# Shaping a nanobody against a DUF3768 protein

A phenylalanine sits in a surface loop of the DUF3768 domain-containing protein from Sphingomonadales, two places before a proline. That loop, a nearby helix and a few flanking residues form the site for this nanobody.

Target sequence, possibly one domain of the protein: MLTEPIARAEQIAKLNDRARSGFDPSARIMFTRGCLDAFCSGDTQSGLVAQAELIKTMRRHSFEEDAYGERDFGAFTFRGEKVFFKVEYYDLNLEYGSEDPADASITARVVTIMLASEY

Starting nanobody: QVQLVETGGGSVQAGDSLTLSCAASERTSNINRIGWYRQVPGKEREPVAALLVLFELPNYADSVEGRFTISRDNAKNTMYLRMSSLKPEDTAVYYCAAASRTPRGKLIVYWGQGTQVTVSS

This is the structural model for those sequences.
Amino acid sequence: MLTEPIARAEQIAKLNDRARSGFDPSARIMFTRGCLDAFCSGDTQSGLVAQAELIKTMRRHSFEEDAYGERDFGAFTFRGEKVFFKVEYYDLNLEYGSEDPADASITARVVTIMLASEY
Amino acid sequence: QVQLVETGGGSVQAGDSLTLSCAASERTSNINRIGWYRQVPGKEREPVAALLVLFELPNYADSVEGRFTISRDNAKNTMYLRMSSLKPEDTAVYYCAAASRTPRGKLIVYWGQGTQVTVSS
Repeated sequence: MLTEPIARAEQIAKLNDRARSGFDPSARIMFTRGCLDAFCSGDTQSGLVAQAELIKTMRRHSFEEDAYGERDFGAFTFRGEKVFFKVEYYDLNLEYGSEDPADASITARVVTIMLASEY
Repeated sequence: QVQLVETGGGSVQAGDSLTLSCAASERTSNINRIGWYRQVPGKEREPVAALLVLFELPNYADSVEGRFTISRDNAKNTMYLRMSSLKPEDTAVYYCAAASRTPRGKLIVYWGQGTQVTVSS
């Protein structure tokens, strides 16, 4: 009984790790407008560098405080600003929430990087 | 309809190198990520390497970090996995995958048929 909820949470967490790491080809990684305005308002090249660095920082994030064990949310500092990321679970058409986030075959993950002030 | 075809698999000895190629049957301009995956019979398919194309940002599974390199030919619809210092545990069927975005924003994933890599000790 106790192991079932932990095993399911870890199944979801491993899928979230894959999405965050770029290993889930069906996952989407996106940035909020506020995040883009804060870091990517310069020229195109510096904006792409900032986005790549945000993704790298998210990939390195340590989940030492993860109450539900799903690794679906984190916070870090980037260029003096507090940034959040979250993983959300949709059906494959991105129309409704996933019926089972532990089932990769029916779930599309959206990883969103945002300013803490937008949360 | 886009199809991916893997080539370059084969049988080699531990310590050898091998380069896998993945060619698309049709040109696509909207590829935003590519990846290599592998599967051992009786196990789930696992990621090996992936590339976020817009950022030229690769990532690798821990087990292959430092030994494998993912790349893409800028002039062609061809992607590569350069594998060095091969080990018996690298034996698997290797699949390439590519993801593109439709004009409506839907992400479509294409998979290849797989190519066998066998590494003998």

All structures and outcomes here are computed, with no measured affinities behind them. Numbering runs sequentially along each chain rather than following an antibody scheme.

In the starting model, the nanobody's framework and three binding loops (CDR1, CDR2 and CDR3) gather around target Phe23 and Pro25, while CDR2 also lies along the helix. Every mutation is in the nanobody, and each step is made on, and compared with, the best design so far.

Step 1. What do F55D and L57M do in CDR2? Prediction: The variant is a far poorer predicted binder. The original Phe55 lies against target Leu48, Gln51, Ala52 and Ile55, with the nanobody's Leu57 further along that helix. The variant has no reliable docking position. Putting a charge on this greasy patch is a plausible cause, though methionine may contribute.

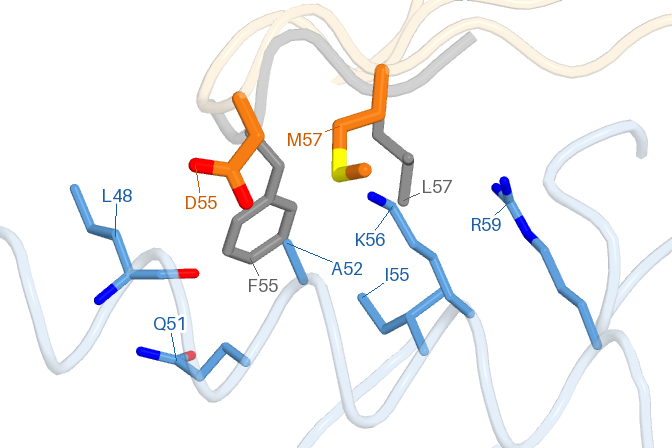
F55D and L57M overlaid on the earlier pose by target Leu48, Ile55 and Arg59, with old side chains gray, new ones orange and target residues blue. The close-ups each come from a single predicted structure, whose polar contacts are dashed; the discussion ignores those that don't recur across predictions.

Step 2. How do R101F and K106R fare in CDR3? Prediction: Predicted affinity is higher, and both mutations carry forward. The nanobody's Arg101 sits near the equally positive target Arg28, which phenylalanine only grazes. Position 106 trades a hydrogen bond to target Asn93 for glancing contacts, and the nanobody's Gly105 backbone gains a hydrogen bond to target Arg28. Relief of repulsion may help, but neither mutation is tested alone.

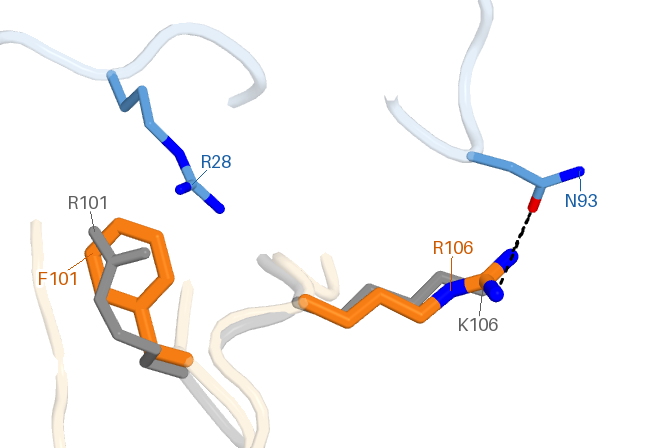
R101F and K106R beside target Arg28 and Asn93.

Step 3. What follows from A50W in CDR2? Prediction: Modelled affinity is much lower. Alanine rests against target Phe23, and with tryptophan no convincing complex forms. There is probably no room for so large a ring.

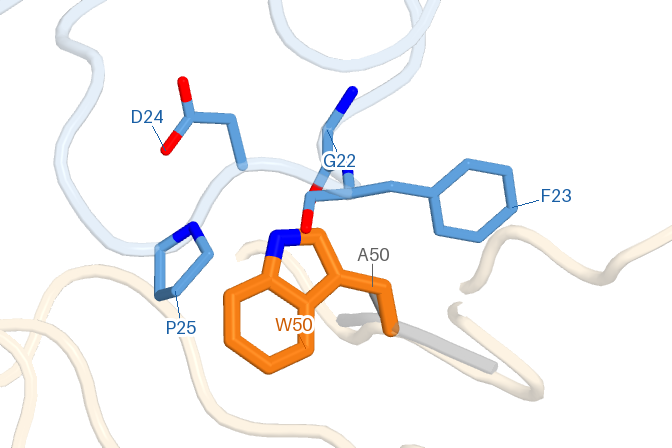
A50W overlaid on the earlier pose by target Phe23 and Pro25.

Step 4. What about V109W in CDR3? Prediction: This is a much poorer predicted binder. Valine touches target Pro25 and Ser26, whereas the tryptophan variant cannot be placed reliably. Its bulk may crowd the target loop.

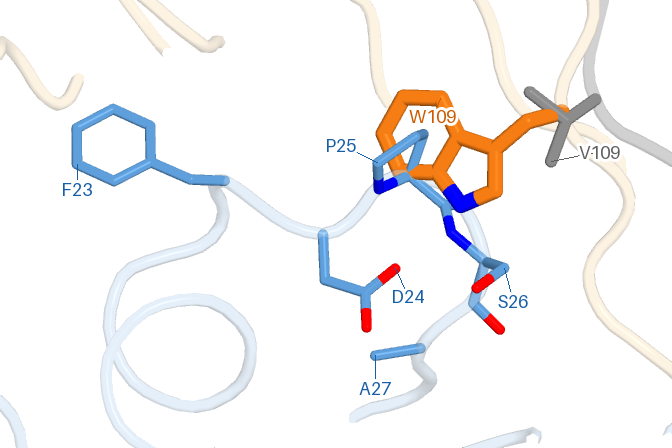
V109W overlaid on the earlier pose by target Pro25 and Ser26.

Step 5. How does CDR2 respond to L52V? Prediction: Predicted affinity falls sharply. Leucine reaches target Ile55, and with valine the binding arrangement becomes uncertain. Both are hydrophobic, which suggests that reach or shape matters here.

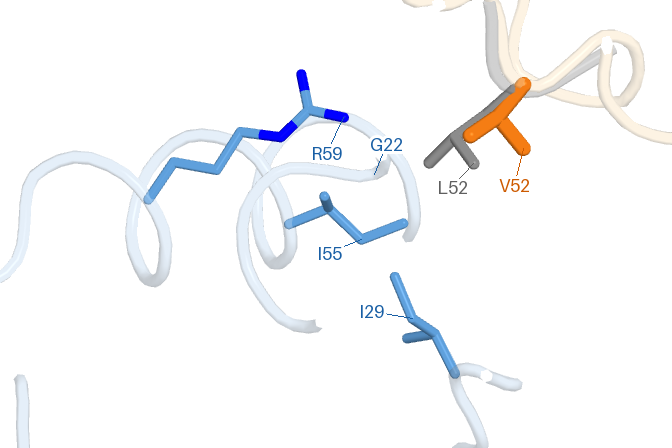
L52V overlaid on the earlier pose by target Gly22 and Ile55.

Step 6. What happens with R33V in CDR1 and N59Y in CDR2? Prediction: The pair makes a far poorer predicted binder. Arginine hydrogen-bonds to the target backbone at Asp24 and Ala27, and asparagine does so at Ser21 while touching target Phe23 and Arg59. The variant yields no dependable complex, and the two effects cannot be separated.

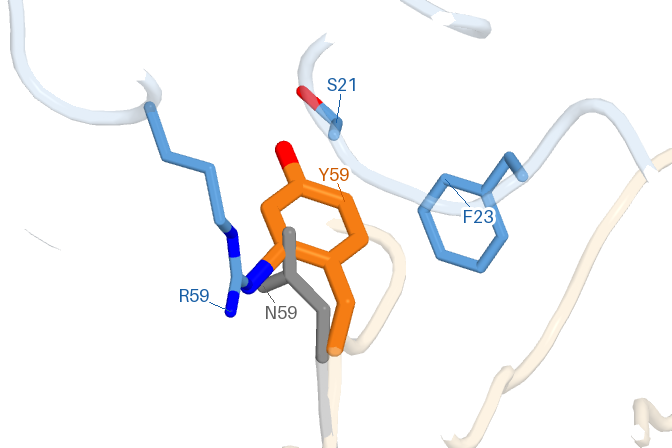
N59Y beside target Ser21, Phe23 and Arg59.

Step 7. What does T28I do in CDR1? Prediction: It gives a better predicted binder and is kept. Neither threonine nor isoleucine steadily touches the target. Framework Trp111 gains contact with target Pro25, but the contacts offer no direct explanation for isoleucine's effect.

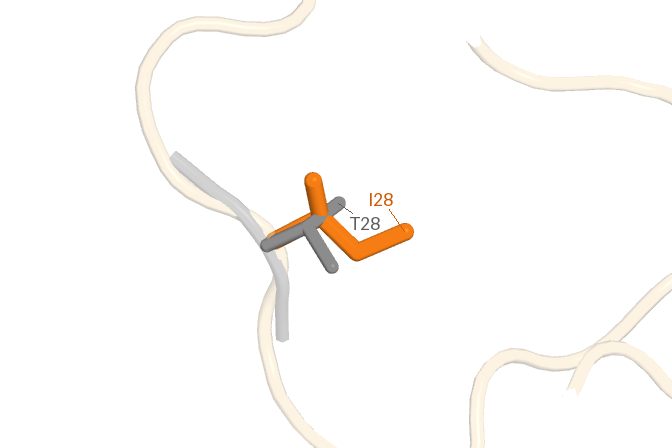
T28I, with no target residue close enough to draw.

Step 8. How do R33Y in CDR1 and L57D in CDR2 fare? Prediction: Predicted affinity is far lower. Tyrosine keeps contact with target Pro25 but lacks arginine's hydrogen bonds. Aspartate forms salt bridges with target Lys56 and Arg59, giving up leucine's contact with Ala52 and Ile55. The nanobody's Phe55 also leaves target Leu48, and its Trp111 leaves target Pro25. The new charge pairs apparently cannot offset these losses.

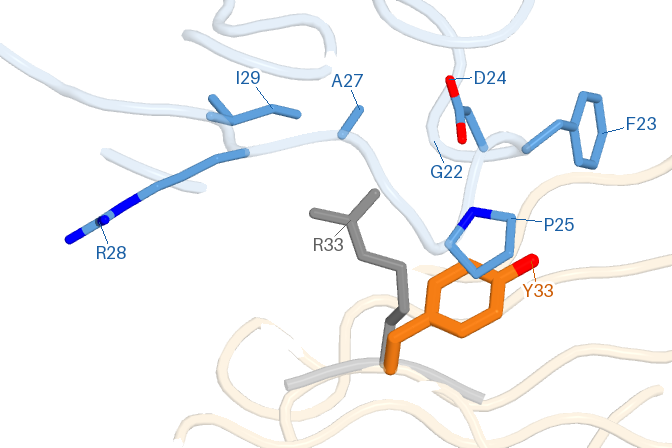
R33Y beside target Asp24, Pro25 and Ala27.

Step 9. What comes of F101W in CDR3? Prediction: Expected affinity is about the same, so phenylalanine stays. Tryptophan lies against target Arg28, which the smaller ring only brushes, but the fuller contact brings no evident benefit.

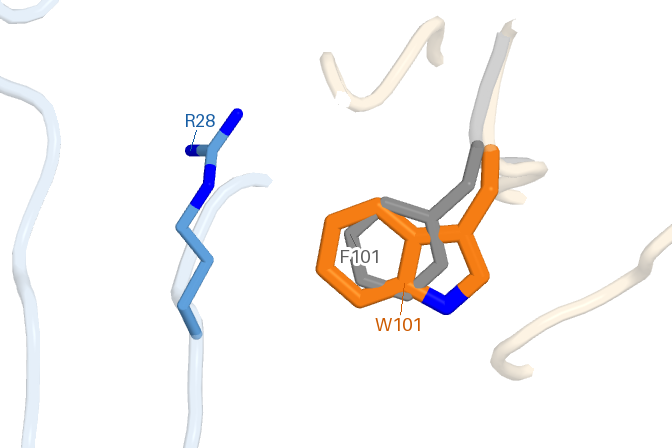
F101W beside target Arg28.

Step 10. What about F55S with P58L in CDR2? Prediction: The result is a far poorer predicted binder, with no trustworthy docked structure. Serine removes the ring covering the target helix. Leucine replaces a rigid proline whose backbone hydrogen-bonds to target Arg59. Lost hydrophobic surface, an altered loop shape or both could be responsible.

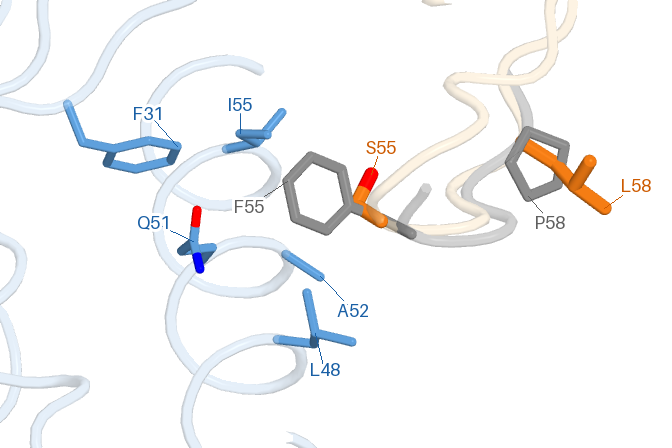
F55S and P58L overlaid on the earlier pose by target Leu48, Ala52 and Ile55.

Step 11. How does CDR1 respond to R33L? Prediction: Modelled affinity is higher, making this the best design so far. Leucine gives up the hydrogen bonds to target Asp24 and Ala27 but still touches Pro25. The nanobody's Leu52 now meets target Gly22, and its Phe101 settles against target Arg28. A medium hydrophobic side chain may suit this spot better than a charge, which is costly to bury.

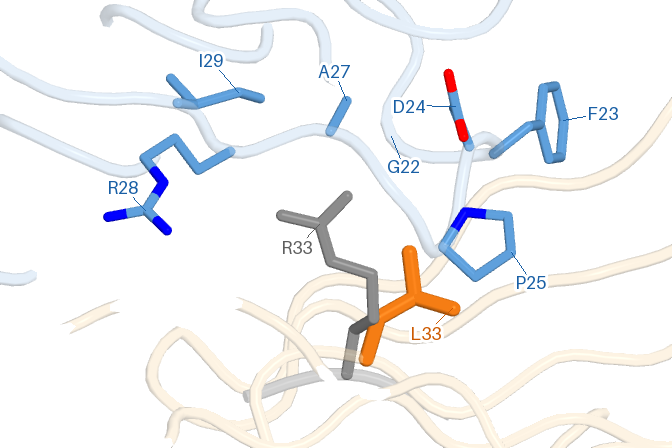
R33L beside target Asp24, Pro25 and Ala27.

Step 12. What do L52F and L54I do in CDR2? Prediction: Together they lower predicted affinity. Phenylalanine adds target Ile29 to the contacts with Gly22 and Ile55, and isoleucine still touches target Leu48. The nanobody's Phe101, however, loses its hold on target Arg28. The fit may shift, through either mutation.

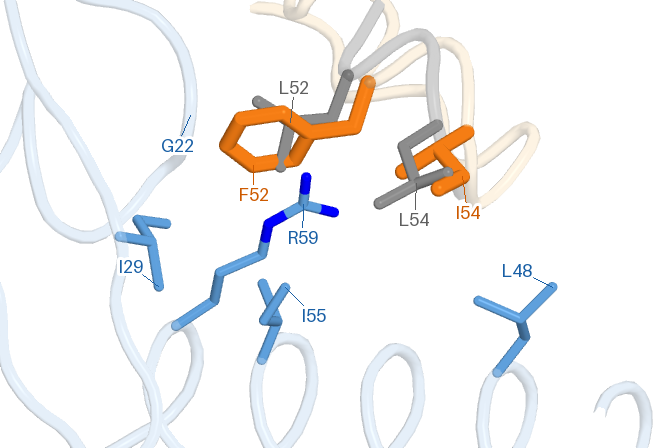
L52F and L54I beside target Ile29, Leu48 and Ile55.

Step 13. What follows from L33A in CDR1? Prediction: It is a poorer predicted binder. Alanine loses leucine's contact with target Pro25. Framework Tyr37 and Trp111 also leave that proline, and the nanobody's Leu52 leaves target Gly22. Leucine's bulk seems to support the surrounding packing.

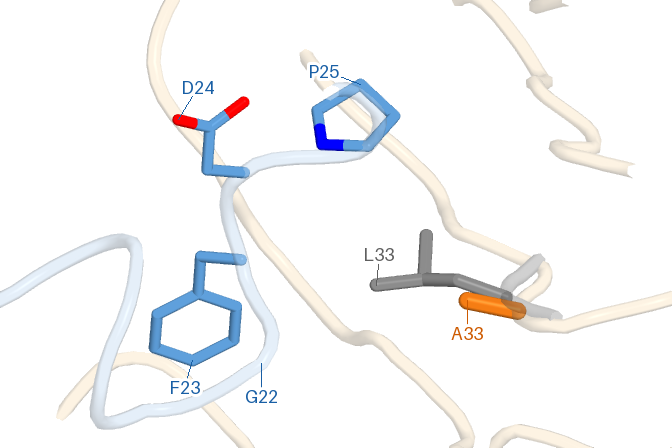
L33A beside target Gly22 and Pro25.

Step 14. How does L54G fare in CDR2? Prediction: Computed affinity is lower. Leucine touches target Leu48, while glycine makes no steady contact. The nanobody's neighbouring Phe55 also loses that residue, though it gains target Phe31. Uncovering this end of the helix may explain the decline, as may a floppier loop.

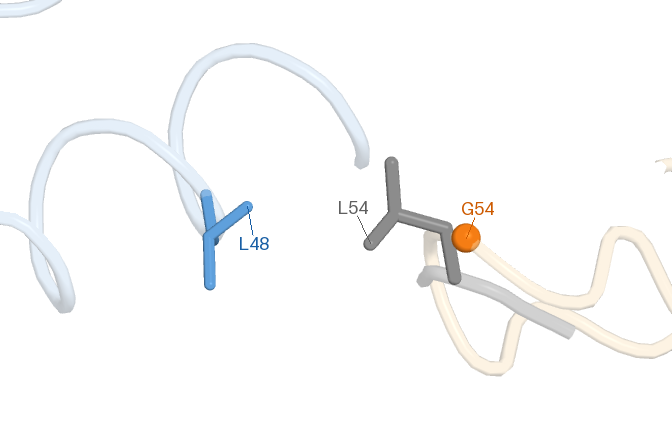
L54G beside target Leu48.

Step 15. What happens with L57Y in CDR2? Prediction: Predicted affinity drops steeply. Leucine spans target Ala52, Ile55, Lys56 and Arg59, of which tyrosine keeps only Ala52. The nanobody's Leu54 and Phe55 both lose target Leu48, and framework Pro47 loses target Arg18. New contacts appear elsewhere, suggesting that the larger ring displaces the nanobody.

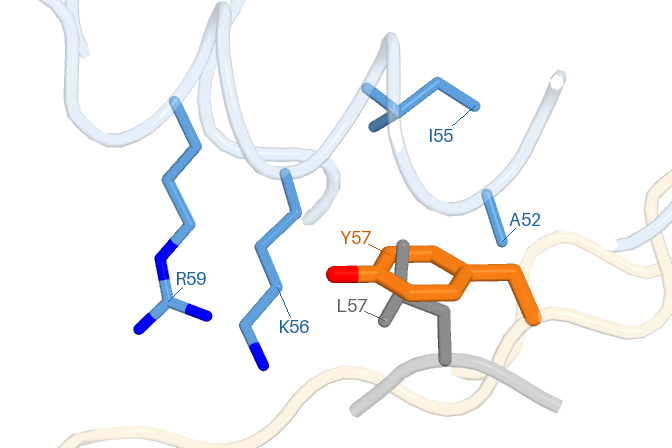
L57Y beside target Ala52, Ile55, Lys56 and Arg59.

Step 16. What does L107Y do in CDR3? Prediction: Modelled affinity is essentially unchanged, and leucine stays. Leucine touches target Ser26 and Ala27, while tyrosine touches Ser26 and Arg28 and hydrogen-bonds to the Pro25 backbone. The nanobody's Phe101 and Gly105 lose their contacts with target Arg28, so gains and losses may cancel.

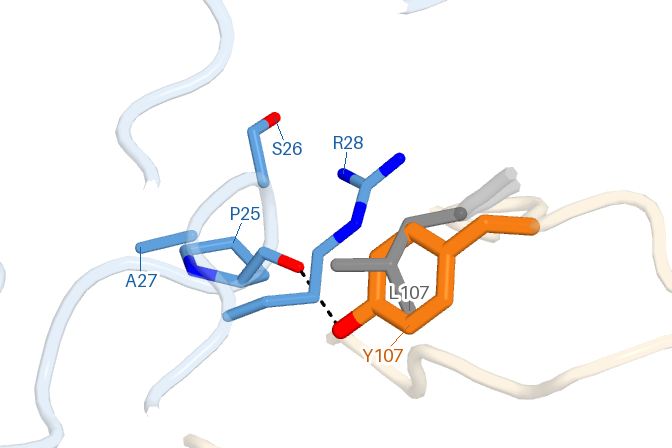
L107Y beside target Pro25, Ser26 and Arg28.

Step 17. What about A50P with N59Y in CDR2? Prediction: This is a much poorer predicted binder. Both original residues touch target Phe23, and the variant finds no reliable position. Proline could distort the backbone, while tyrosine could crowd the site or forfeit asparagine's hydrogen bond to target Ser21.

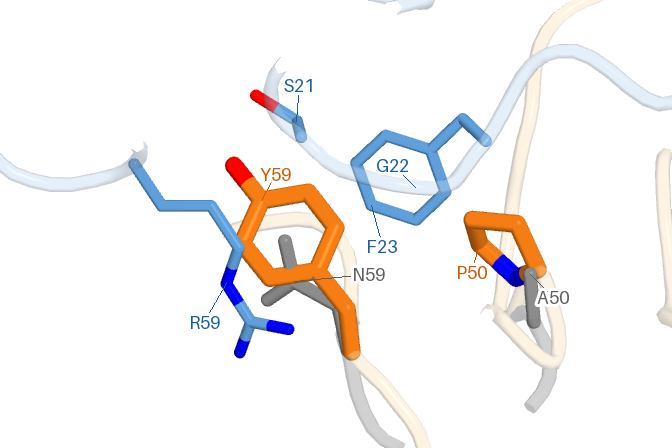
A50P and N59Y overlaid on the earlier pose by target Ser21, Phe23 and Arg59.

Step 18. How does CDR3 respond to A99S and L107G? Prediction: Predicted affinity holds roughly level, and neither is kept. Serine retains alanine's contact with target Pro25 and adds a hydrogen bond to its backbone. Glycine loses leucine's contacts with target Ser26 and Ala27. The changes may offset each other, or each may matter little.

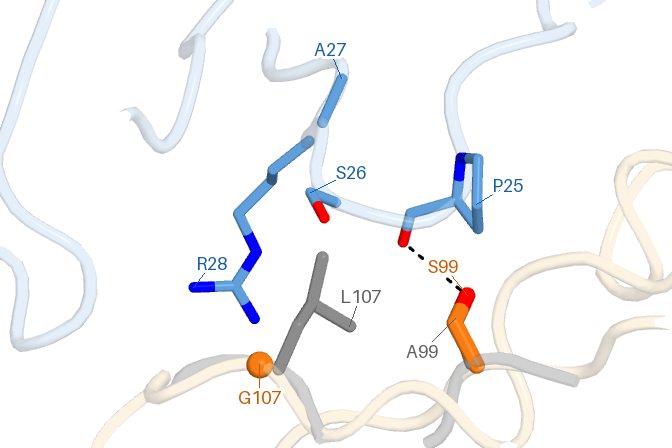
A99S and L107G beside target Pro25, Ser26 and Ala27.

Step 19. What comes of L57F and P58K in CDR2? Prediction: They make a poorer predicted binder. Phenylalanine keeps target Ala52, Ile55 and Lys56 but loses Arg59, and proline's backbone hydrogen bond to that arginine disappears. Contacts with target Leu48 and Arg18 are lost as with L57Y, hinting at a similar displacement, though lysine may contribute.

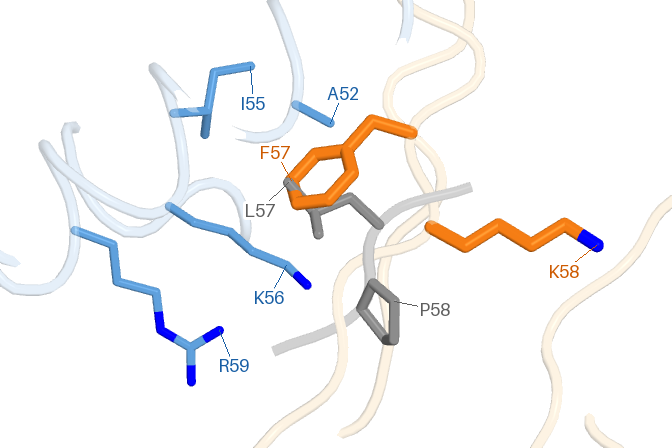
L57F and P58K beside target Ala52, Ile55, Lys56 and Arg59.

The overall best design carries T28I, R33L, R101F and K106R. It is a far better predicted binder than the start, with a confidently modelled interface.

Final nanobody: QVQLVETGGGSVQAGDSLTLSCAASERISNINLIGWYRQVPGKEREPVAALLVLFELPNYADSVEGRFTISRDNAKNTMYLRMSSLKPEDTAVYYCAAASFTPRGRLIVYWGQGTQVTVSS

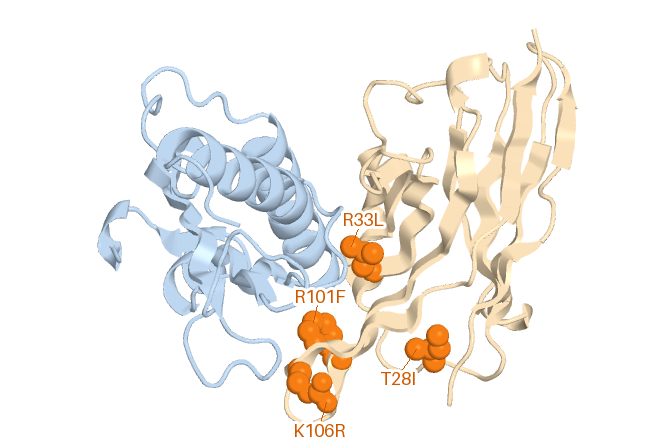
The final complex, with the target pale blue, the nanobody pale orange and the side chains changed by T28I, R33L, R101F and K106R as orange spheres.

Along the target helix, the predictions favor a closely fitted hydrophobic CDR2, with Leu52, Leu54, Phe55 and Leu57. Around target Phe23, they favor keeping the nanobody's small Ala50 and hydrogen-bonding Asn59, alongside framework Tyr37 and Pro47, which are never varied here. At target Pro25, they favor leucine at nanobody position 33 over arginine or alanine, and a compact valine at 109.

Near target Arg28, the favored nanobody has an uncharged aromatic at 101, accompanied by arginine at 106, while position 107 appears tolerant. Its Ile28 helps predicted affinity without steady contact. The changes to avoid in the nanobody are tryptophan at 50 or 109, shortening the leucines at 33, 52 or 54, and tyrosine at 57. Paired mutations also caution against small polar residues at 55, aspartate or phenylalanine at 57, and tyrosine at 59.